# Nanobody mutations against a Marinitoga protein

The target is a putative transcriptional regulator from Marinitoga.

Target sequence: MLEELMKILADKTRLRILNLLFYRPHCVCELTKILDLPQSTVSRHISKMRLIGIIMPKKMGTLTKYSINDKIANKFIFFNYLKHDLFNEYSEDIERSKEYVVLDNNCNL

Starting nanobody: QLQLVESGGGLVQAGGSMRLSCAASRNIIDYAMGWHRQAPGKQRELVAKIAGHRTNYADSVKGRFTISRDNTKNTVYLQMNSLKVEDTAVYYCVAGLYSGAELYWGQGTQVTVSS

This is the structural model for those sequences.
Amino acid sequence: MLEELMKILADKTRLRILNLLFYRPHCVCELTKILDLPQSTVSRHISKMRLIGIIMPKKMGTLTKYSINDKIANKFIFFNYLKHDLFNEYSEDIERSKEYVVLDNNCNL
Amino acid sequence: QLQLVESGGGLVQAGGSMRLSCAASRNIIDYAMGWHRQAPGKQRELVAKIAGHRTNYADSVKGRFTISRDNTKNTVYLQMNSLKVEDTAVYYCVAGLYSGAELYWGQGTQVTVSS
């Protein structure tokens, strides 16, 4: 469990995604715009993170948004410190998250 | 819960101007704010958004509509210039908390543009 989790965390894109999901739930289209990455790239990383269980989907209307799995995040004490370090390291992503808040119950912008 | 009340709608001739207001029941500094409209028989569409340091507009209103906010009055405005008959719709104020996922809606105000 811990080794697999560390392998997932050893990737800049997945750390940026994790930071954003600590901040609020996101759909893939928000993440692609915030991170400025192709949807296929973001979807691949989301699939890896979902497979180990650190994030989980929630259906919200017609959207699937991803959130932190609190069961996994609360299991390891270091996540509290990681959350703070990620927020500081990737603060520009958080500011972009504010700009891409979806106001129409779908990912149209 | 956040409550939103729109005002300023009514009848206006094509080419005219109108300003809509959206009064919020509490401080809006932590919210992205926007305006949707729904014309008869059409789907609701986002026409203007103000979030962080950015404003965004639908192509159909760009250059004619301006969204602004006054956080000291907890109010959001939509200035609509060079109005067209196609702008006839019910206009809804919408808010979304920057750190959340839930949307809050007003009840709408009718704008009717006559030729």

All structures here are computed models, and all binding outcomes are predictions rather than measurements.

## Round 1

In the binder's CDR3, V94 rests against target L103, and G100 grazes target R24. Is V94A/G100N a gain, loss, or wash?

A predicted loss, with no reliable pose. A smaller hydrophobic contact or reduced loop flexibility could be responsible. The starting nanobody remains the working design.

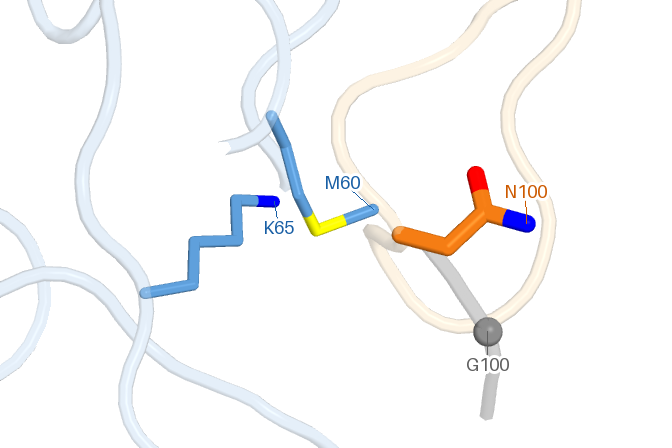
G100N is overlaid on the earlier pose near target M60 and K65, with the old side chain gray, the new orange and target residues blue. Here and below, any dashes link polar atoms that lie close in one sampled model; only those that persist from model to model count as bonds in the text.

## Round 2

CDR3's S99 touches target Y23, while binder L103 meets target L103 and D104. How does predicted affinity change with S99W/L103A?

It falls sharply, and the binder's placement becomes uncertain. Tryptophan may be too bulky, alanine too small, or both.

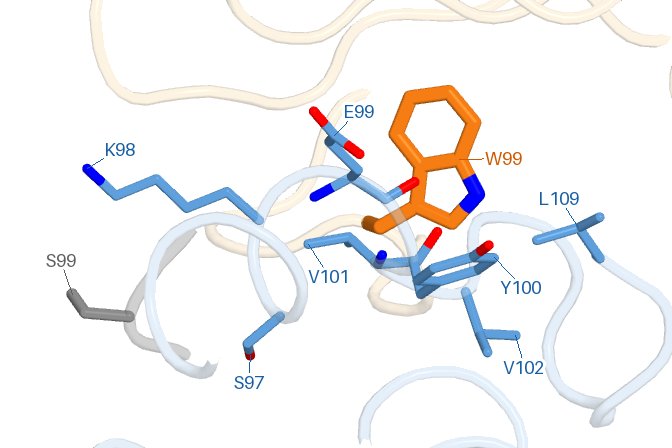
S99W is overlaid on the earlier pose beside target S97 through V102 and L109.

## Round 3

Binder S99 and G100 lie by target Y23 and R24, respectively. What does S99G/G100N do to the interaction?

It loosens the predicted interaction, leaving no dependable structure. Moving the glycine one position may disturb the CDR3 turn.

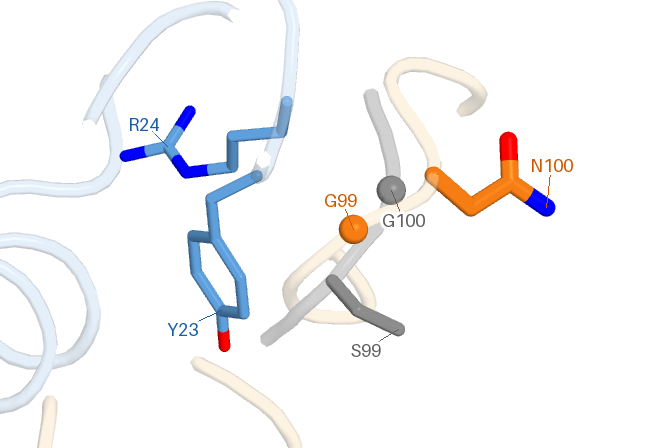
S99G/G100N is shown with target Y23 and R24.

## Round 4

CDR2's K49 hydrogen-bonds to the backbone of target E99 and V101 and touches target L103. Quick check on K49F: gain, loss, or wash?

A large predicted loss, without a trustworthy pose. Phenylalanine's ring cannot donate those hydrogen bonds, which probably anchor CDR2.

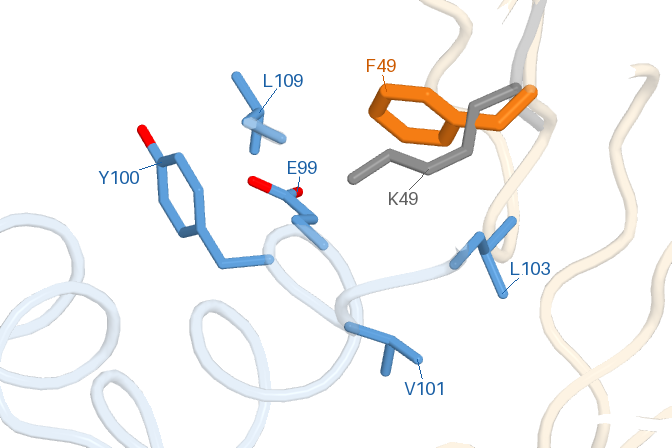
K49F is overlaid on the earlier pose near target E99, V101 and L103.

## Round 5

CDR2's A51 sits against target E99. What happens to predicted affinity with A51G?

It falls, and no clear binding arrangement emerges. Removing the methyl group likely costs packing and makes the loop floppier.

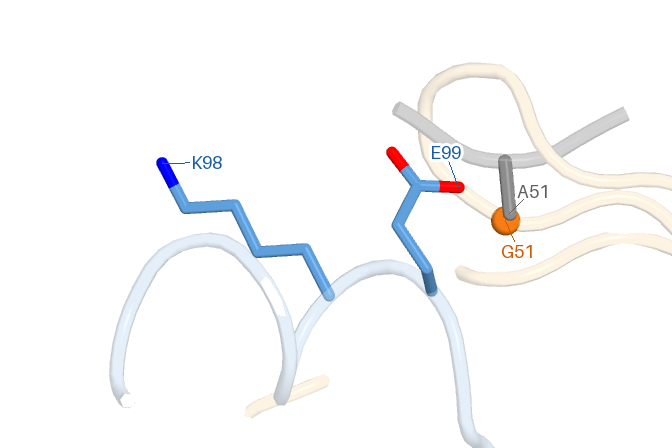
A51G is shown with target K98 and E99.

## Round 6

Binder V94 contacts target L103, and binder S99 contacts target Y23. What does V94A/S99G do to the interaction?

It greatly loosens the predicted interaction, and the pose is unresolved. Trimming two contacting side chains may compound the cost.

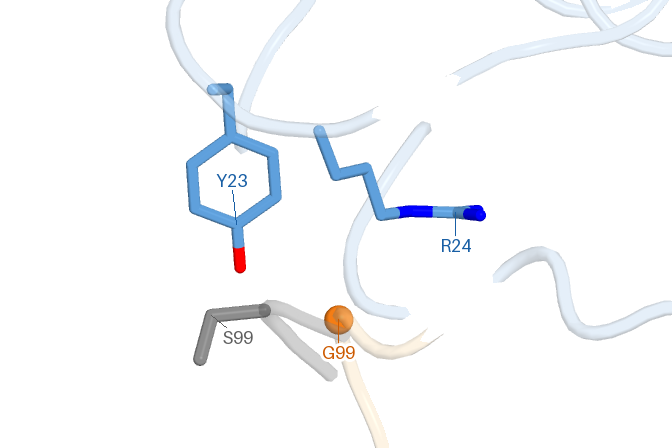
S99G is shown with target Y23 and R24.

## Round 7

CDR3's A101 touches M60 on a target strand. Is A101D a gain, loss, or wash?

A predicted gain. D101 still meets target M60, adds target P25 and forms a salt bridge with target K58, while binder R54 reaches target Y100. Charge pairing plausibly drives the improvement. A101D joins the working design.

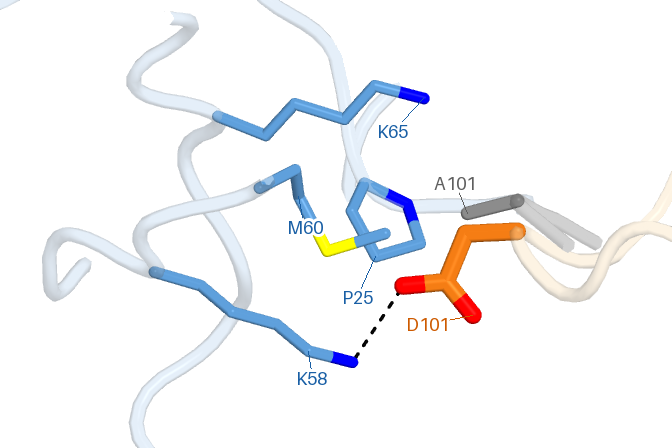
A101D is shown with target P25, K58, M60 and K65.

## Round 8

Binder A51 leans on target E99, and binder G100 skims target R24. How does predicted affinity respond to A51T/G100D?

It falls steeply, with no reliable pose to explain why. Branched threonine may crowd target E99, or aspartate may strain CDR3.

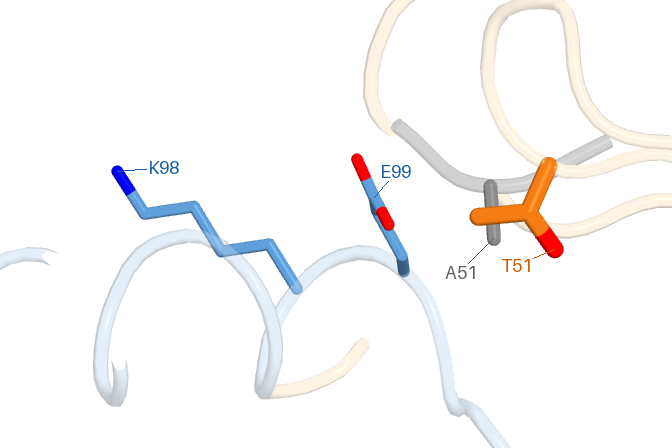
A51T is shown with target K98 and E99.

## Round 9

CDR2's G52 hardly reaches target K98 and E99, while binder D101 engages target P25, K58 and M60. What does G52K/D101G do to the interaction?

It greatly tightens the predicted interaction. K52 forms a salt bridge with target E95, while G101 has no lasting contact. Binder H53 gains hydrogen bonds to target E99, binder K49 reaches target L109, and binder Y98 leaves target V101.

Securing CDR2 against the helix's acidic residues probably outweighs the lost bridge, though neither mutation is tested alone. Both enter the working design.

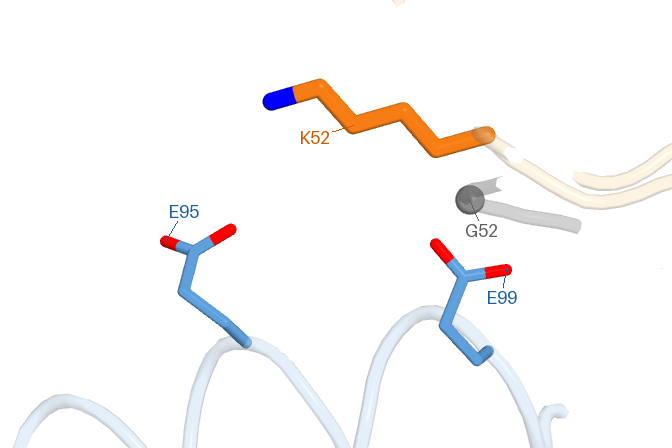
G52K is shown with target E95 and E99.

## Round 10

CDR2's R54 lies against target E99 and Y100, its backbone hydrogen-bonding to E99. Quick check on R54N: gain, loss, or wash?

A predicted wash. N54 loses target Y100 but keeps both kinds of contact with E99, suggesting that arginine's length and charge are dispensable. The working design keeps R54.

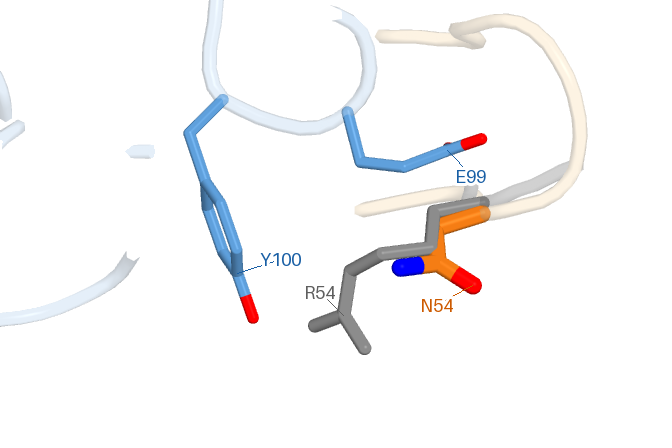
R54N is shown with target E99 and Y100.

## Round 11

CDR3's Y98 rests on target K98, and its backbone hydrogen-bonds to target Y23 and R24. How does Y98L change predicted affinity?

It falls. Leucine retains target R24 and K98 but loses the Y23 bond. Binder L46 leaves target L103 and L109, and binder K49 switches a hydrogen bond from target L109 to N108. The aromatic ring may help seat the whole binder.

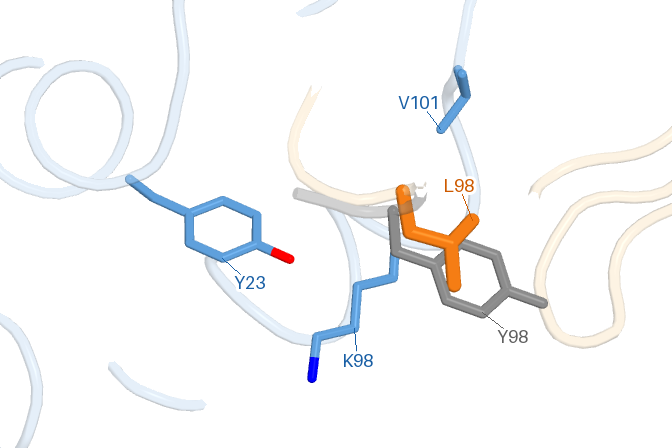
Y98L is shown with target Y23, K98 and V101.

## Round 12

CDR1's A32 nestles against target V101 and L103. What does A32Y do to the interaction?

It loosens the predicted interaction severely. Tyrosine touches the same residues, but framework H36 trades its hydrogen bond to target L103's backbone for packing, and binder L46 and K49 lose contacts with target L109. The ring probably displaces the target loop.

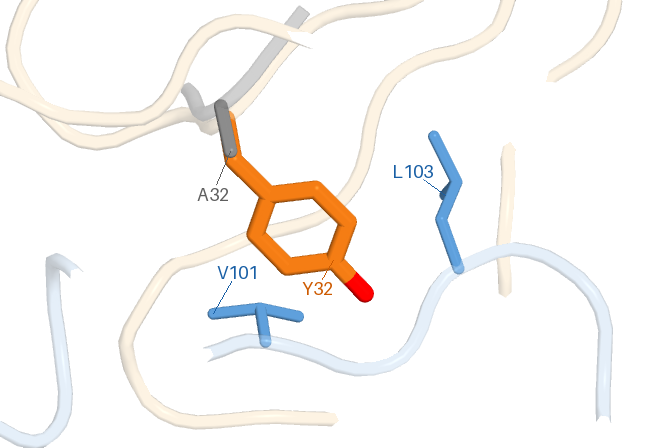
A32Y is shown with target V101 and L103.

## Round 13

Binder L103, in CDR3, presses against target L103. Is L103Y a gain, loss, or wash?

A large predicted loss. Tyrosine keeps that contact and hydrogen-bonds to target V102's backbone, and binder N56 gains target L109. However, binder L46 loses target L103 and L109. The new bonds apparently cannot repay the disrupted hydrophobic packing.

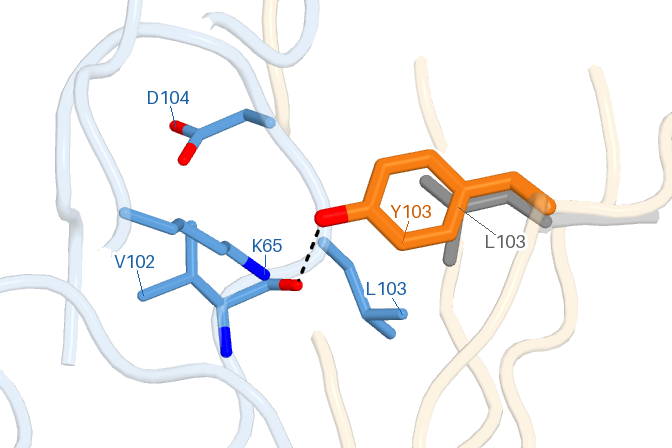
L103Y is shown with target K65, V102, L103 and D104.

## Round 14

Binder K52 pairs with target E95, and binder H53 hydrogen-bonds to target E99. Where does predicted affinity go with K52G/H53T?

It drops sharply. Neither replacement holds a stable contact, and binder R54 and K49 lose bonds to target E99 and L109, respectively. CDR2 seems to lose its grip on the helix.

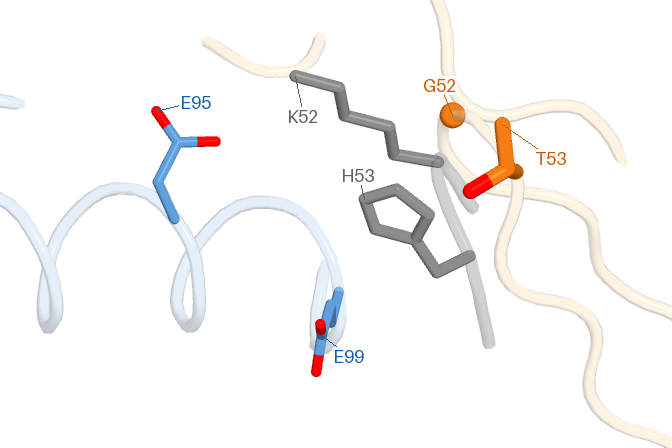
K52G/H53T is shown with target E95 and E99.

## Round 15

Binder K52 bridges to target E95, while CDR3's G96 brushes target V101 and L103. What does K52G/G96A do to the interaction?

It greatly loosens the predicted interaction. A96 makes only glancing contact, the salt bridge disappears, and binder H53 and R54 lose hydrogen bonds to target E99. The resemblance to round 14 implicates K52G without isolating it.

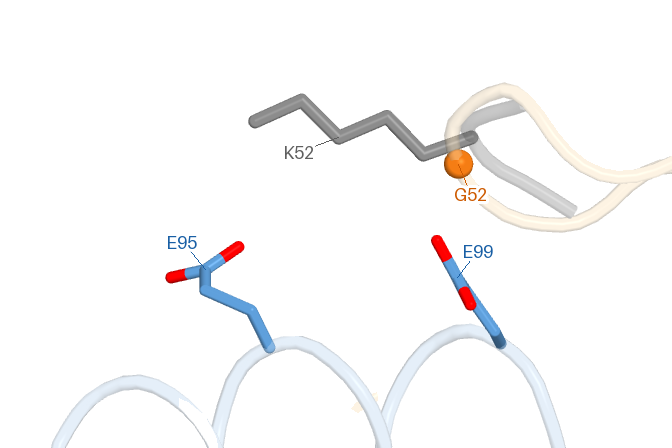
K52G is shown with target E95 and E99.

## Round 16

CDR1's G34 just reaches target L103, which binder L103 also contacts. Quick check on G34R/L103G: gain, loss, or wash?

A large predicted loss, with no convincing pose. Placing a bulky charge beside the target's leucine and removing its hydrophobic partner could each hurt.

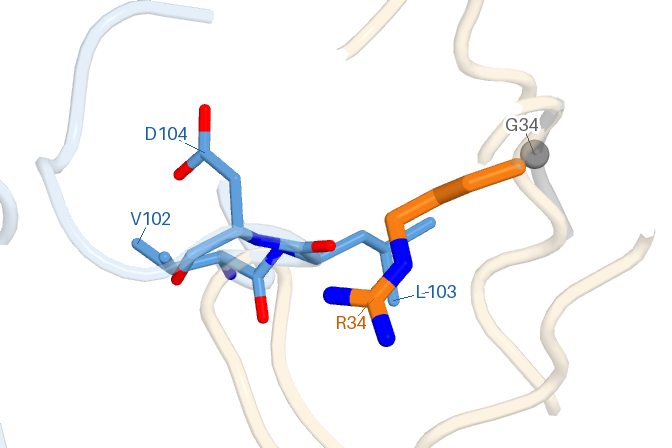
G34R is overlaid on the earlier pose near target V102, L103 and D104.

## Round 17

Binder R54 contacts target E99 and Y100, while binder S99 now only grazes target Y23 and R24. How does R54N/S99G affect predicted affinity?

It falls. N54 retains target E99, G99 stays peripheral, and binder N56 gains target L109. Since R54N alone is neutral, S99G is the likelier cause, though the contacts do not explain it.

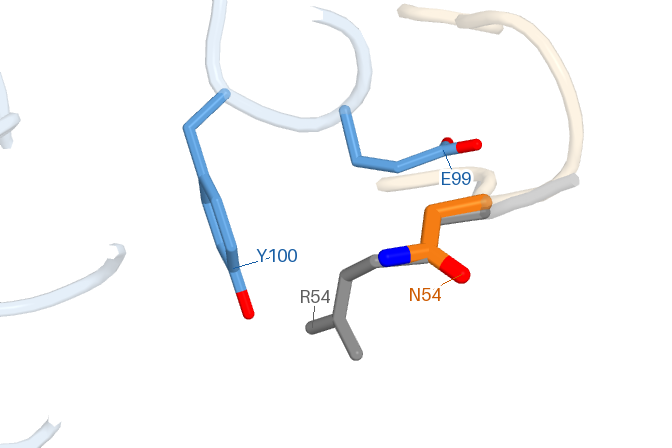
R54N is shown with target E99 and Y100.

## Round 18

In CDR3, G96 lightly touches target V101 and L103, and G100 skims target R24. What does G96A/G100T do to the interaction?

It tightens the predicted interaction. A96 settles against target V101, while T100 only brushes target R24, P25 and M60. Binder K49 gains a hydrogen bond to target E99's backbone, and binder A32 eases off target V101 and L103. Replacing two glycines may steady CDR3, but their contributions cannot be separated. Both mutations join the working design.

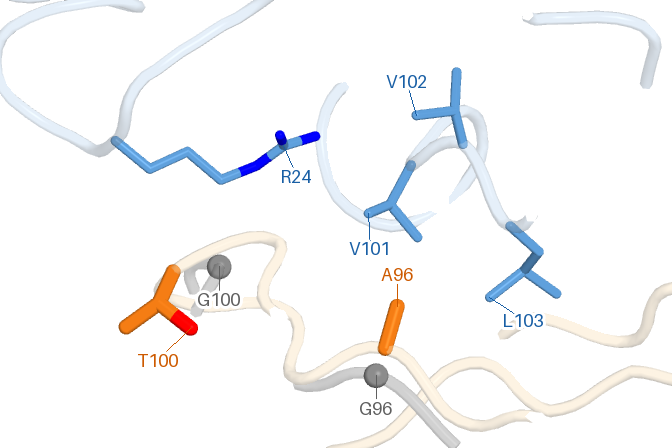
G96A/G100T is shown with target R24, V101, V102 and L103.

## Round 19

Binder A32 now only skirts target V101 and L103. Is A32L a gain, loss, or wash?

A large predicted loss, with no dependable pose. Together with A32Y, this suggests there is little room here, even for a hydrophobic side chain.

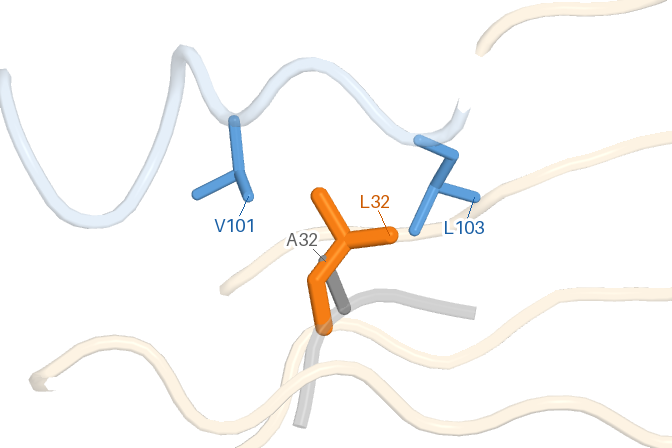
A32L is shown with target V101 and L103.

## What the target wants

The best design comes from round 18. It carries G52K/G96A/G100T/A101G relative to the start, is predicted to bind far better, and has a confidently modelled interface.

Final sequence: QLQLVESGGGLVQAGGSMRLSCAASRNIIDYAMGWHRQAPGKQRELVAKIAKHRTNYADSVKGRFTISRDNTKNTVYLQMNSLKVEDTAVYYCVAALYSTGELYWGQGTQVTVSS

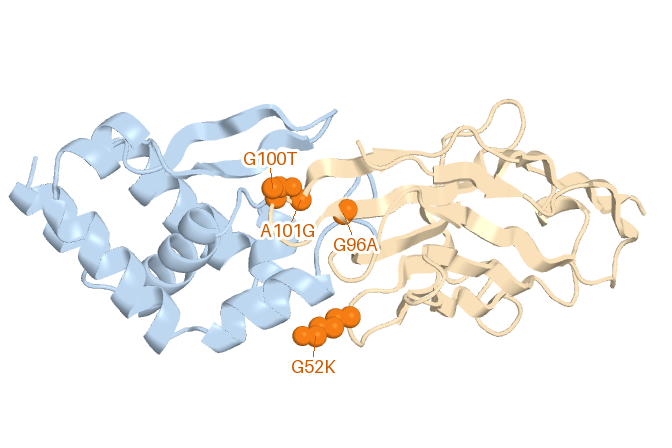
The final complex shows the target in pale blue, the binder in pale orange and side chains changed from the start as orange spheres.

The predictions favor a snug hydrophobic surface around the target's loop: binder L46, V94 and L103 against target L103, and a small A96 against target V101. They also favor hydrogen-bonding side chains at binder H36 and K49 to hold the target's backbone.

Along the target helix, the preferred design pairs a positive K52 with target E95 and sets a compact A51 and polar H53 against target E99. Binder position 54 accepts arginine or asparagine, while position 98 prefers tyrosine to leucine.

The predictions argue against bulk at binder position 32, phenylalanine at 49, tyrosine at 103, and glycine at 51 or, less certainly, at 52 and 99. They favor added contacts that leave the packing around target L103 largely intact.